Engineer: What is the target, and which part of it matters here?

Analyst: It is uL18, a protein of the large ribosomal subunit, from Bartonella henselae. The site lies on a set of beta strands and their neighbouring loops, with a helix at its edge.

Engineer: The target sequence is: MVSSKDIIQRRARRVRRRIKMVSGNRLRLSIYRSNQNIYAQIIDDLRGCTLVSASTLDGDLKKSLKSGSDKEAAFAVGKLIAERAKKAGVNEVVFDRGAYVYHGRVKALAEAAREGGLNF

The starting binder, a nanobody, is: QVQLVESGGGLVQAGGSLRLSCAVSGRISSNDFMGWFRQAPGKEREFVATIAWRGGFMLYADSVKGRFTISRDTAKNMVFLQMNSLKIEDTALYYCAVIPEGAVFAVGIVGKVDYWGQGTQVTVSS

Here is the predicted structure of the unmutated complex.
């Protein structure tokens, strides 16, 4: 027969595991726009490192884009970062638009990333 | 003119840590990237990490991902490389660099660097 202490300890362990998973998964989709290019990266804030990145300067995109700074370019970067995230086993992120307004290129990138399978 | 002065190199045991610093004199364009490269004896200079001077977009070589962290302080005109979990193969002369934006993903990035520092030696022993 499982004692009351055993039940309480099992519950506490499950709660600690859930908290650790949520707090330990600080994967952040960060966006940077320059005048001519759009950049995205997924950052692991706990380790302080970038897991995947994509930009309008990537060879995969540079040949197919007319401009690095319009909505079509932002959408292409969003699709690419989602594709690379999937290959790296990253499915869920927190979207970090920084000081940018959720509009135009920022919105296009975010919508493309969601369409590509990133959850945020 | 831009001048780059690296510091923080030295001898460290495998598994240890070092923090490299790069003092920048002169103006860095808002579109420029700062970077770290390294050259091991008998090998070509290779990319390690880069950071956009403004926005903080970062790229790392696969061999250092998860162990090295690039950062910068734009107010002090400084760039840093925190190196953790060092391995013997990390032994090299480490260079700070200014990289124009268009060169960040280019083939032959070393030949497209605008300015190099003199380098600081990192030696990892067993």
């Amino acid at each position: 027969m499982v004692s009351s202490k055993d039940i309480i300890q099992r519950r506490a362990r499950r709660v600690r595991r859930r908290i650790k998973m949520v707090s330990g998964n600080r994967l952040r989709l960060s966006i940077y726009r320059s005048n001519q290019n759009i950049y995205a990266q997924i950052i692991d804030d706990l380790r302080g490192c970038t897991l995947v990145s994509a930009s309008t300067l990537d060879g995969d995109l540079k040949k197919s884009l007319k401009s690095g700074s319009d909505k079509e370019a932002a959408f292409a970067v969003g699709k690419l970062i989602a594709e690379r995230a999937k290959k790296a086993g990253v499915n869920e992120v927190v979207f970090d638009r920084g000081a940018y307004v959720y509009h135009g290129r920022v919105k296009a990138l975010a919508e493309a990333a969601r369409e590509g399978g990133l959850n945020f | 003119q831009v001048q780059l002065v690296e510091s923080g190199g030295g001898l460290v045991q495998a598994g240890g840590s070092l923090r490299l610093s790069c003092a920048v004199s002169g103006r860095i364009s808002s579109n420029d990237f700062m970077g770290w490269f390294r050259q091991a004896p008998g090998k070509e200079r290779e990319f390690v990490a880069t950071i956009a001077w403004r926005g903080g977009f970062m790229l790392y070589a696969d061999s250092v991902k998860g162990r090295f962290t690039i950062s910068r302080d734009t107010a002090k005109n400084m760039v840093f490389l925190q190196m953790n979990s060092l391995k013997i193969e990390d032994t090299a002369l480490y260079y700070c660099a200014v990289i124009p934006e268009g060169a960040v993903f280019a083939v032959g990035i070393v030949g497209k660097v605008d300015y190099w520092g003199q380098g600081t030696q990192v030696t990892v022993s067993s």

How should I read the results?

Analyst: Every structure and outcome here comes from a prediction model, and none from a binding measurement. Residues are numbered sequentially along each chain, without an antibody numbering scheme. Each mutant is made from the best design so far, the incumbent, and compared with it. The starting nanobody has no reliably predicted position on the target.

Engineer: What does E101W do, in the binder's CDR3?

Analyst: Predicted binding is reduced. A large aromatic replaces an acid, but neither version is placed with confidence, so contacts cannot explain the difference. The starting design remains the incumbent.

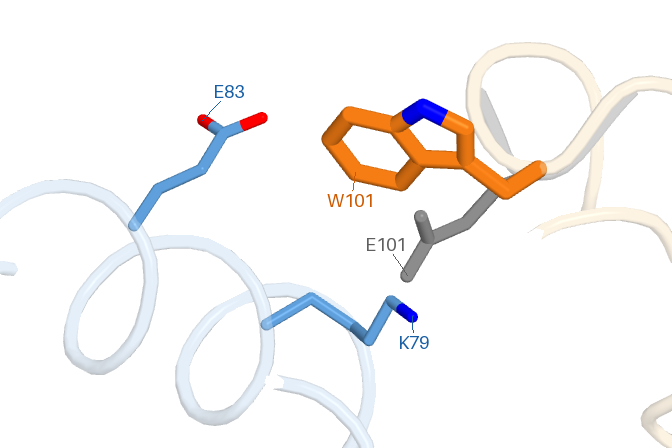
E101W near target K79 and E83, with the old binder laid onto the new pose; in the close-ups, old side chains are gray, new ones orange and target residues blue. Throughout, dashed lines are the polar contacts of just the one model drawn; only those that persist from model to model count as bonds in the text.

Engineer: And F57E, in CDR2?

Analyst: This also reduces predicted binding, so F57 stays. The substitution trades a hydrophobic ring for a negative charge, though again there is no trustworthy pose to interpret.

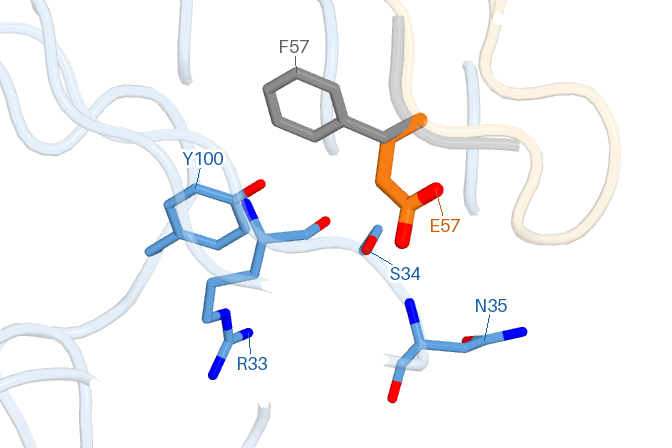
F57E with target R33, S34, N35 and Y100, the old binder laid onto the new pose.

Engineer: What about A52L, in the same loop?

Analyst: Predicted binding is improved, and the mutant becomes the incumbent. The model now settles on a pose, with binder L52 lying against target Y32 and Y39. Leucine reaches further than alanine, and probably supplies a hydrophobic surface that both tyrosine rings can rest on.

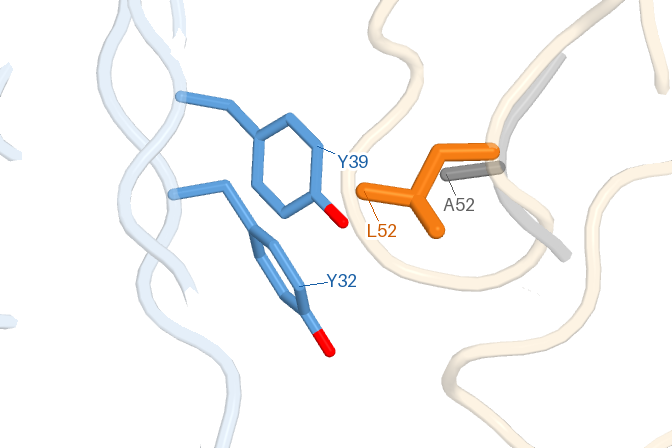
A52L beside target Y32 and Y39.

Engineer: How does F33L fare, in CDR1?

Analyst: Predicted binding is greatly reduced. In the incumbent, binder F33 sits against target Y39, whereas with leucine the model can no longer place the nanobody reliably. Being hydrophobic seems insufficient here, and the broad, flat ring may be what matters. F33 is kept.

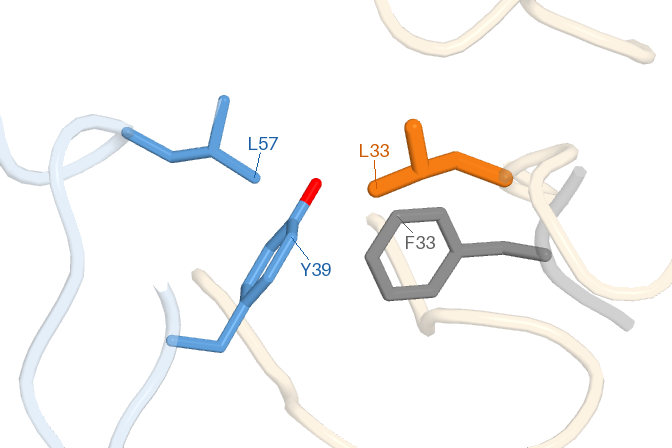
F33L with target Y39 and L57.

Engineer: And F33K at that position?

Analyst: It too leaves predicted binding much reduced, with no dependable pose. Lysine puts a flexible, charged chain where the ring met target Y39. Together with the leucine result, that suggests a need for an aromatic side chain. The incumbent stands.

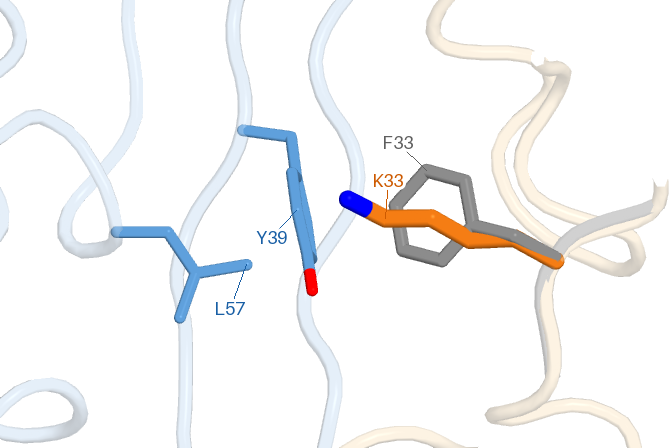
F33K laid onto the earlier design's pose, with target Y39 and L57.

Engineer: What happens with F105M, in CDR3?

Analyst: It improves predicted binding and is carried forward. Binder F105 touches target L57, while methionine touches both L57 and D58. Binder F33 and V104 also come into contact with target L57. A slimmer, more flexible side chain may let these hydrophobic groups gather around the target's leucine.

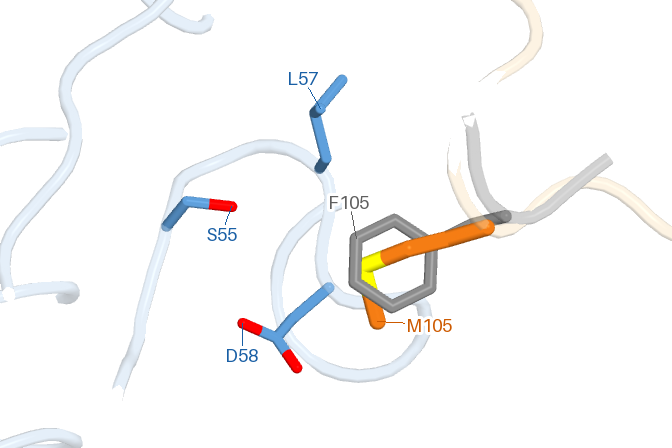
F105M with target S55, L57 and D58.

Engineer: What is the effect of E101K?

Analyst: Predicted binding is sharply reduced, so E101 stays. In the incumbent, this glutamate hydrogen bonds to target S34, N37 and Y39, and also lies against N37 and Y39. With lysine, the pose becomes uncertain. A carboxylate can accept hydrogen bonds from hydroxyls and amides, which lysine's amine cannot. Tryptophan cannot fill that role either, although its earlier result comes without a reliable pose.

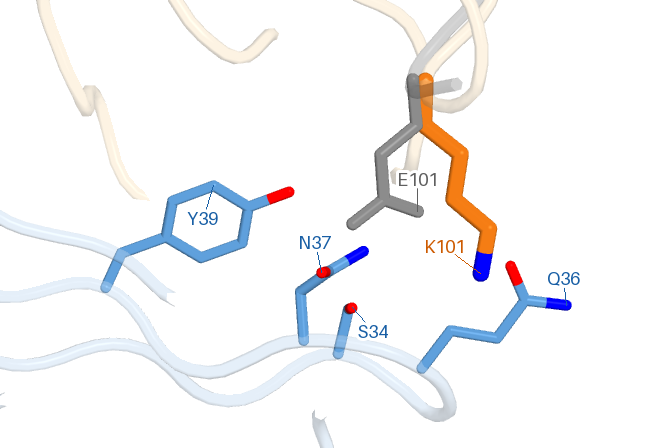
E101K laid onto the earlier design's pose, with target S34, Q36, N37 and Y39.

Engineer: How about F57D?

Analyst: Predicted binding is heavily reduced, and the mutant is dropped. Binder F57 spreads across the target's strands, touching Y39, A40, Q41, S53, A54 and S55. With aspartate, no pose is convincing. A short acid probably covers too little of this uncharged surface and is costly to bury, which agrees with the glutamate result.

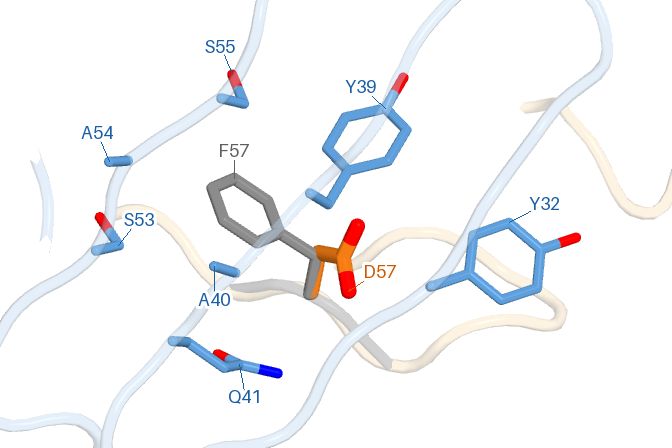
F57D laid onto the earlier design's pose, with target Y32, Y39, A40, Q41 and S53 to S55.

Engineer: What does S30A+L52A give, spanning CDR1 and CDR2?

Analyst: The pair reduces predicted binding and is not kept. Binder residue 30 only grazes target Y32, whether serine or alanine. Binder A52 still touches target Y32 but no longer reaches Y39. Binder N31 also loses its hydrogen bond to target Y32, and binder F33 its contact with target L57. Given the earlier A52L result, losing leucine is the likely cause, but this mutant cannot separate the substitutions.

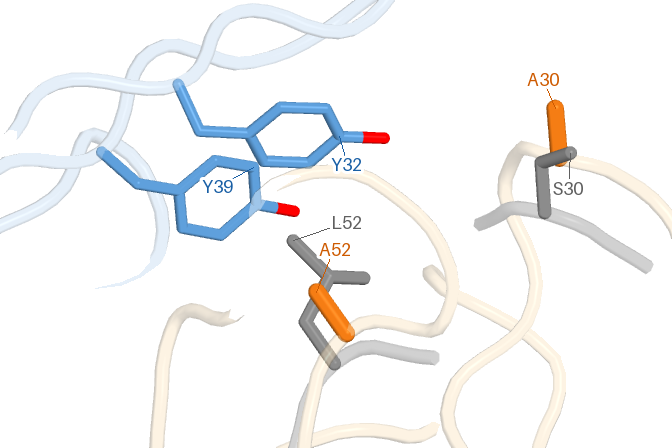
S30A+L52A with target Y32 and Y39.

Engineer: And F57P?

Analyst: Predicted binding is reduced by a wide margin, so F57 stays. The broad contact with the target's strands gives way to an uncertain pose. Proline, like the acids, lacks an aromatic face, and its constrained backbone may also distort CDR2.

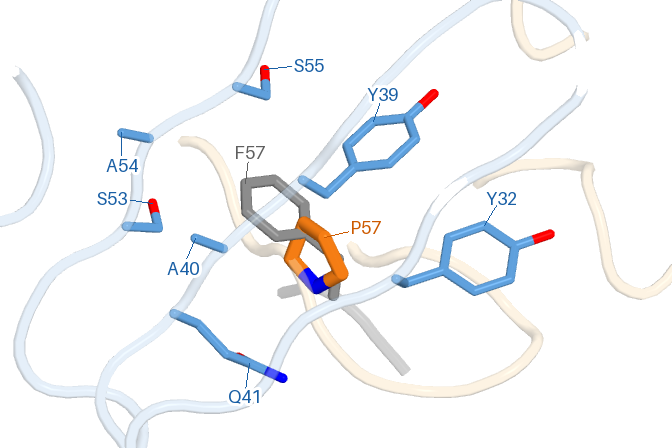
F57P with target Y32, Y39, A40, Q41 and S53 to S55.

Engineer: What about L52A+G102R, in CDR2 and CDR3?

Analyst: Here predicted binding is reduced, and the incumbent holds. Binder R102, like the glycine it replaces, hardly meets target K62. Binder A52 again falls short of target Y39. The binder's N31 hydrogen bond to target Y32 and F33 contact with target L57 disappear again, and binder F57 loses target A54. The losses shared by both L52A mutants suggest that leucine helps seat its neighbours, while arginine's own effect is unresolved.

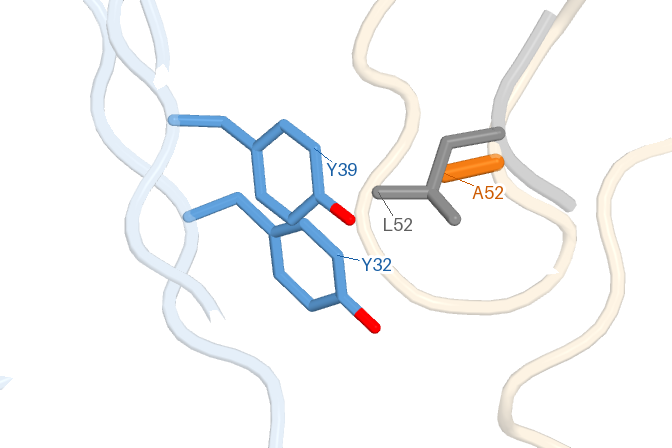
L52A with target Y32 and Y39.

Engineer: How does L52P compare?

Analyst: Predicted binding is greatly reduced, and L52 is retained. Leucine's contacts with target Y32 and Y39 are replaced by a pose the model cannot settle. Proline probably lacks the necessary reach, as alanine does, and may disturb the backbone as well.

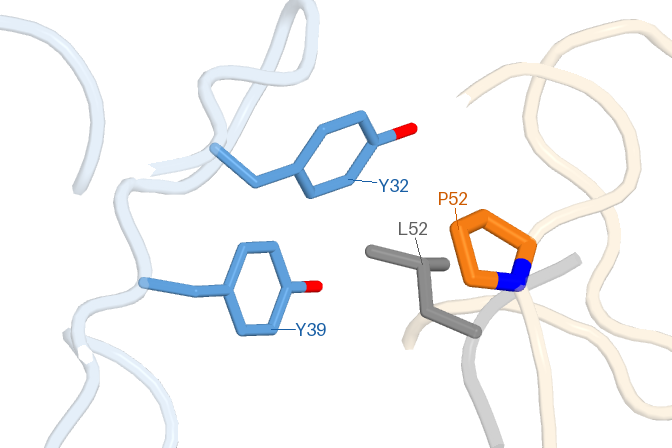
L52P with target Y32 and Y39.

Engineer: What does M58W do, in CDR2?

Analyst: It leaves predicted binding strongly reduced and is discarded. Binder M58 makes a backbone hydrogen bond to target Q41, while the tryptophan mutant has no reliable placement. Tryptophan has the same backbone groups, so that bond alone does not explain the loss. Its bulk may crowd the interface or shift the loop.

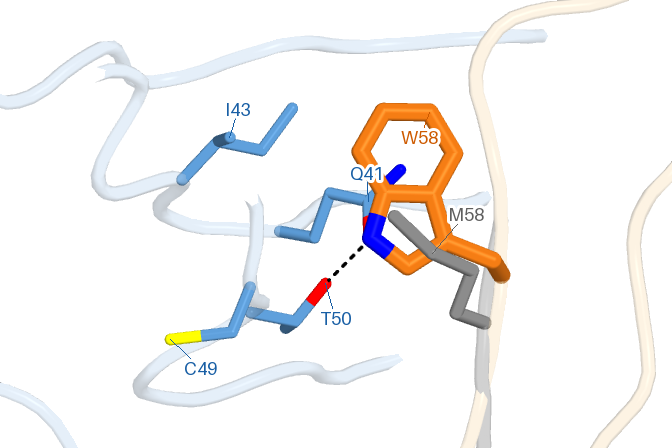
M58W with target Q41, I43, C49 and T50.

Engineer: And G55V, also in CDR2?

Analyst: Predicted binding is improved, making this the incumbent. Binder G55 only brushes target Y32, whereas valine lies against it and makes a backbone hydrogen bond to target Q41. Binder E101 also gains contact with target Q36. In exchange, binder G56 loses its backbone bond to target Q41, and binder F57 and M105 lose target A40 and D58, respectively. The added hydrophobic cover on the tyrosine plausibly outweighs those losses.

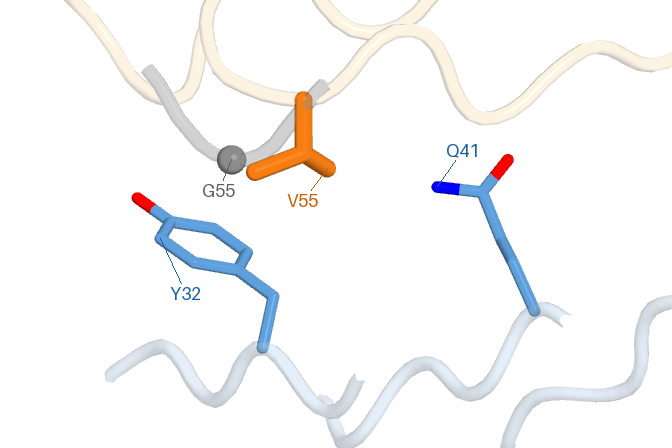
G55V with target Y32 and Q41.

Engineer: What is the result of R54I+F57Y, both in CDR2?

Analyst: Together they improve predicted binding, and both are carried forward. Binder I54 rests on target Y32 as the arginine does, but without the charge. Binder Y57 keeps the ring's contacts with target Y39, Q41, S53, A54 and S55, and adds a hydrogen bond to S55, presumably through its hydroxyl. Binder N31 also now nestles against target Y32. Neither substitution appears alone, so the credit cannot be divided.

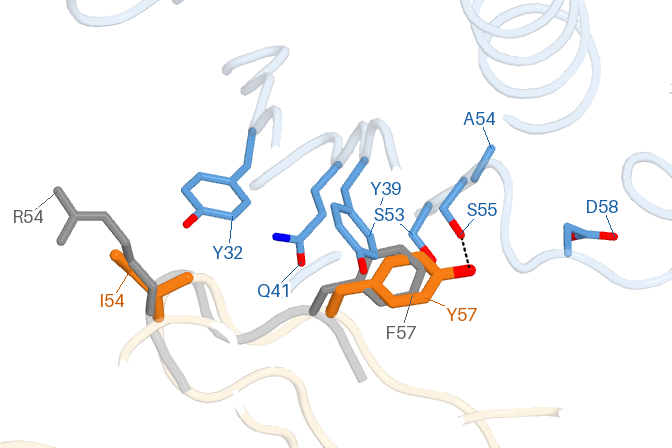
R54I+F57Y with target Y32, Y39, Q41, S53 to S55 and D58.

Engineer: What happens with F33Y?

Analyst: Predicted binding is reduced, so F33 stays. Binder Y33 keeps phenylalanine's contacts with target Y39 and L57 and adds a hydrogen bond to Y39, so the contacts do not explain the decline. Perhaps the hydroxyl costs more to bury than its bond repays. The pose survives, unlike with leucine or lysine, which supports the need for a ring.

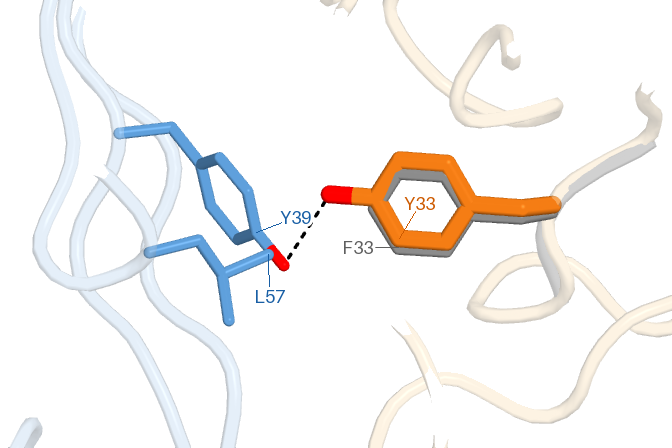
F33Y with target Y39 and L57.

Engineer: And N31D, in CDR1?

Analyst: Predicted binding is essentially unchanged, and the incumbent keeps N31. Both side chains hydrogen bond to target Y32 and lie against it. Aspartate adds a salt bridge with target K5, but such pairs often contribute little when water competes for them, which may be the case here.

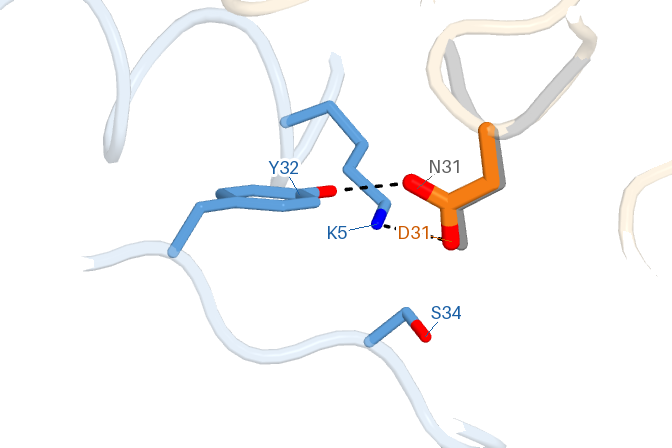
N31D with target K5, Y32 and S34, the old binder laid onto the new pose.

Engineer: Which design is best overall?

Analyst: The one carrying A52L+R54I+G55V+F57Y+F105M. Its predicted binding is greatly improved over the start, and its interface is modelled with confidence. Its sequence is: QVQLVESGGGLVQAGGSLRLSCAVSGRISSNDFMGWFRQAPGKEREFVATILWIVGYMLYADSVKGRFTISRDTAKNMVFLQMNSLKIEDTALYYCAVIPEGAVMAVGIVGKVDYWGQGTQVTVSS

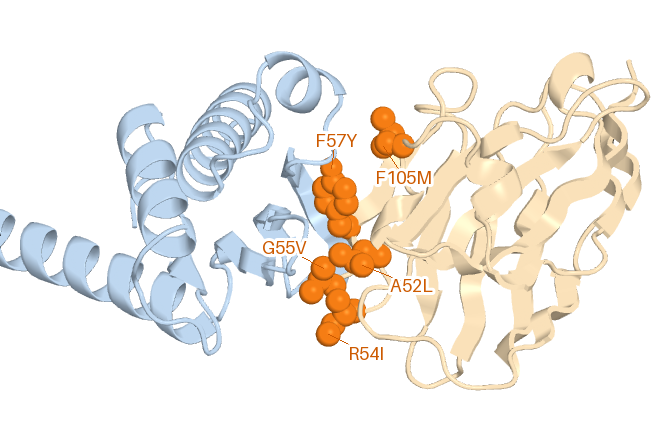
The whole final complex, with the target pale blue, the binder pale orange and side chains that differ from the start as orange spheres.

Engineer: What does this target want from a binder?

Analyst: The predictions favor hydrophobic cover for target Y32 and Y39. Binder L52 spans both, I54 and V55 rest on Y32, and F33 meets Y39. Binder position 57 suits an aromatic ring across the strands, with tyrosine also bonding to target S55. Binder F33, L59 and V104 surround target L57, and methionine is preferred over phenylalanine at binder 105, although it has no clear contact in the final model.

The favored polar contacts run from binder E101 to target S34, N37 and Y39, from the binder's V55 backbone to target Q41, and from binder 31, as asparagine or aspartate, to target Y32.

On the binder, the predictions argue against alanine or proline at 52, acids or proline at 57, tryptophan at 58, lysine or tryptophan at 101, and leucine, lysine or tyrosine at 33. An extra hydrogen bond or salt bridge does not by itself mean improved predicted binding.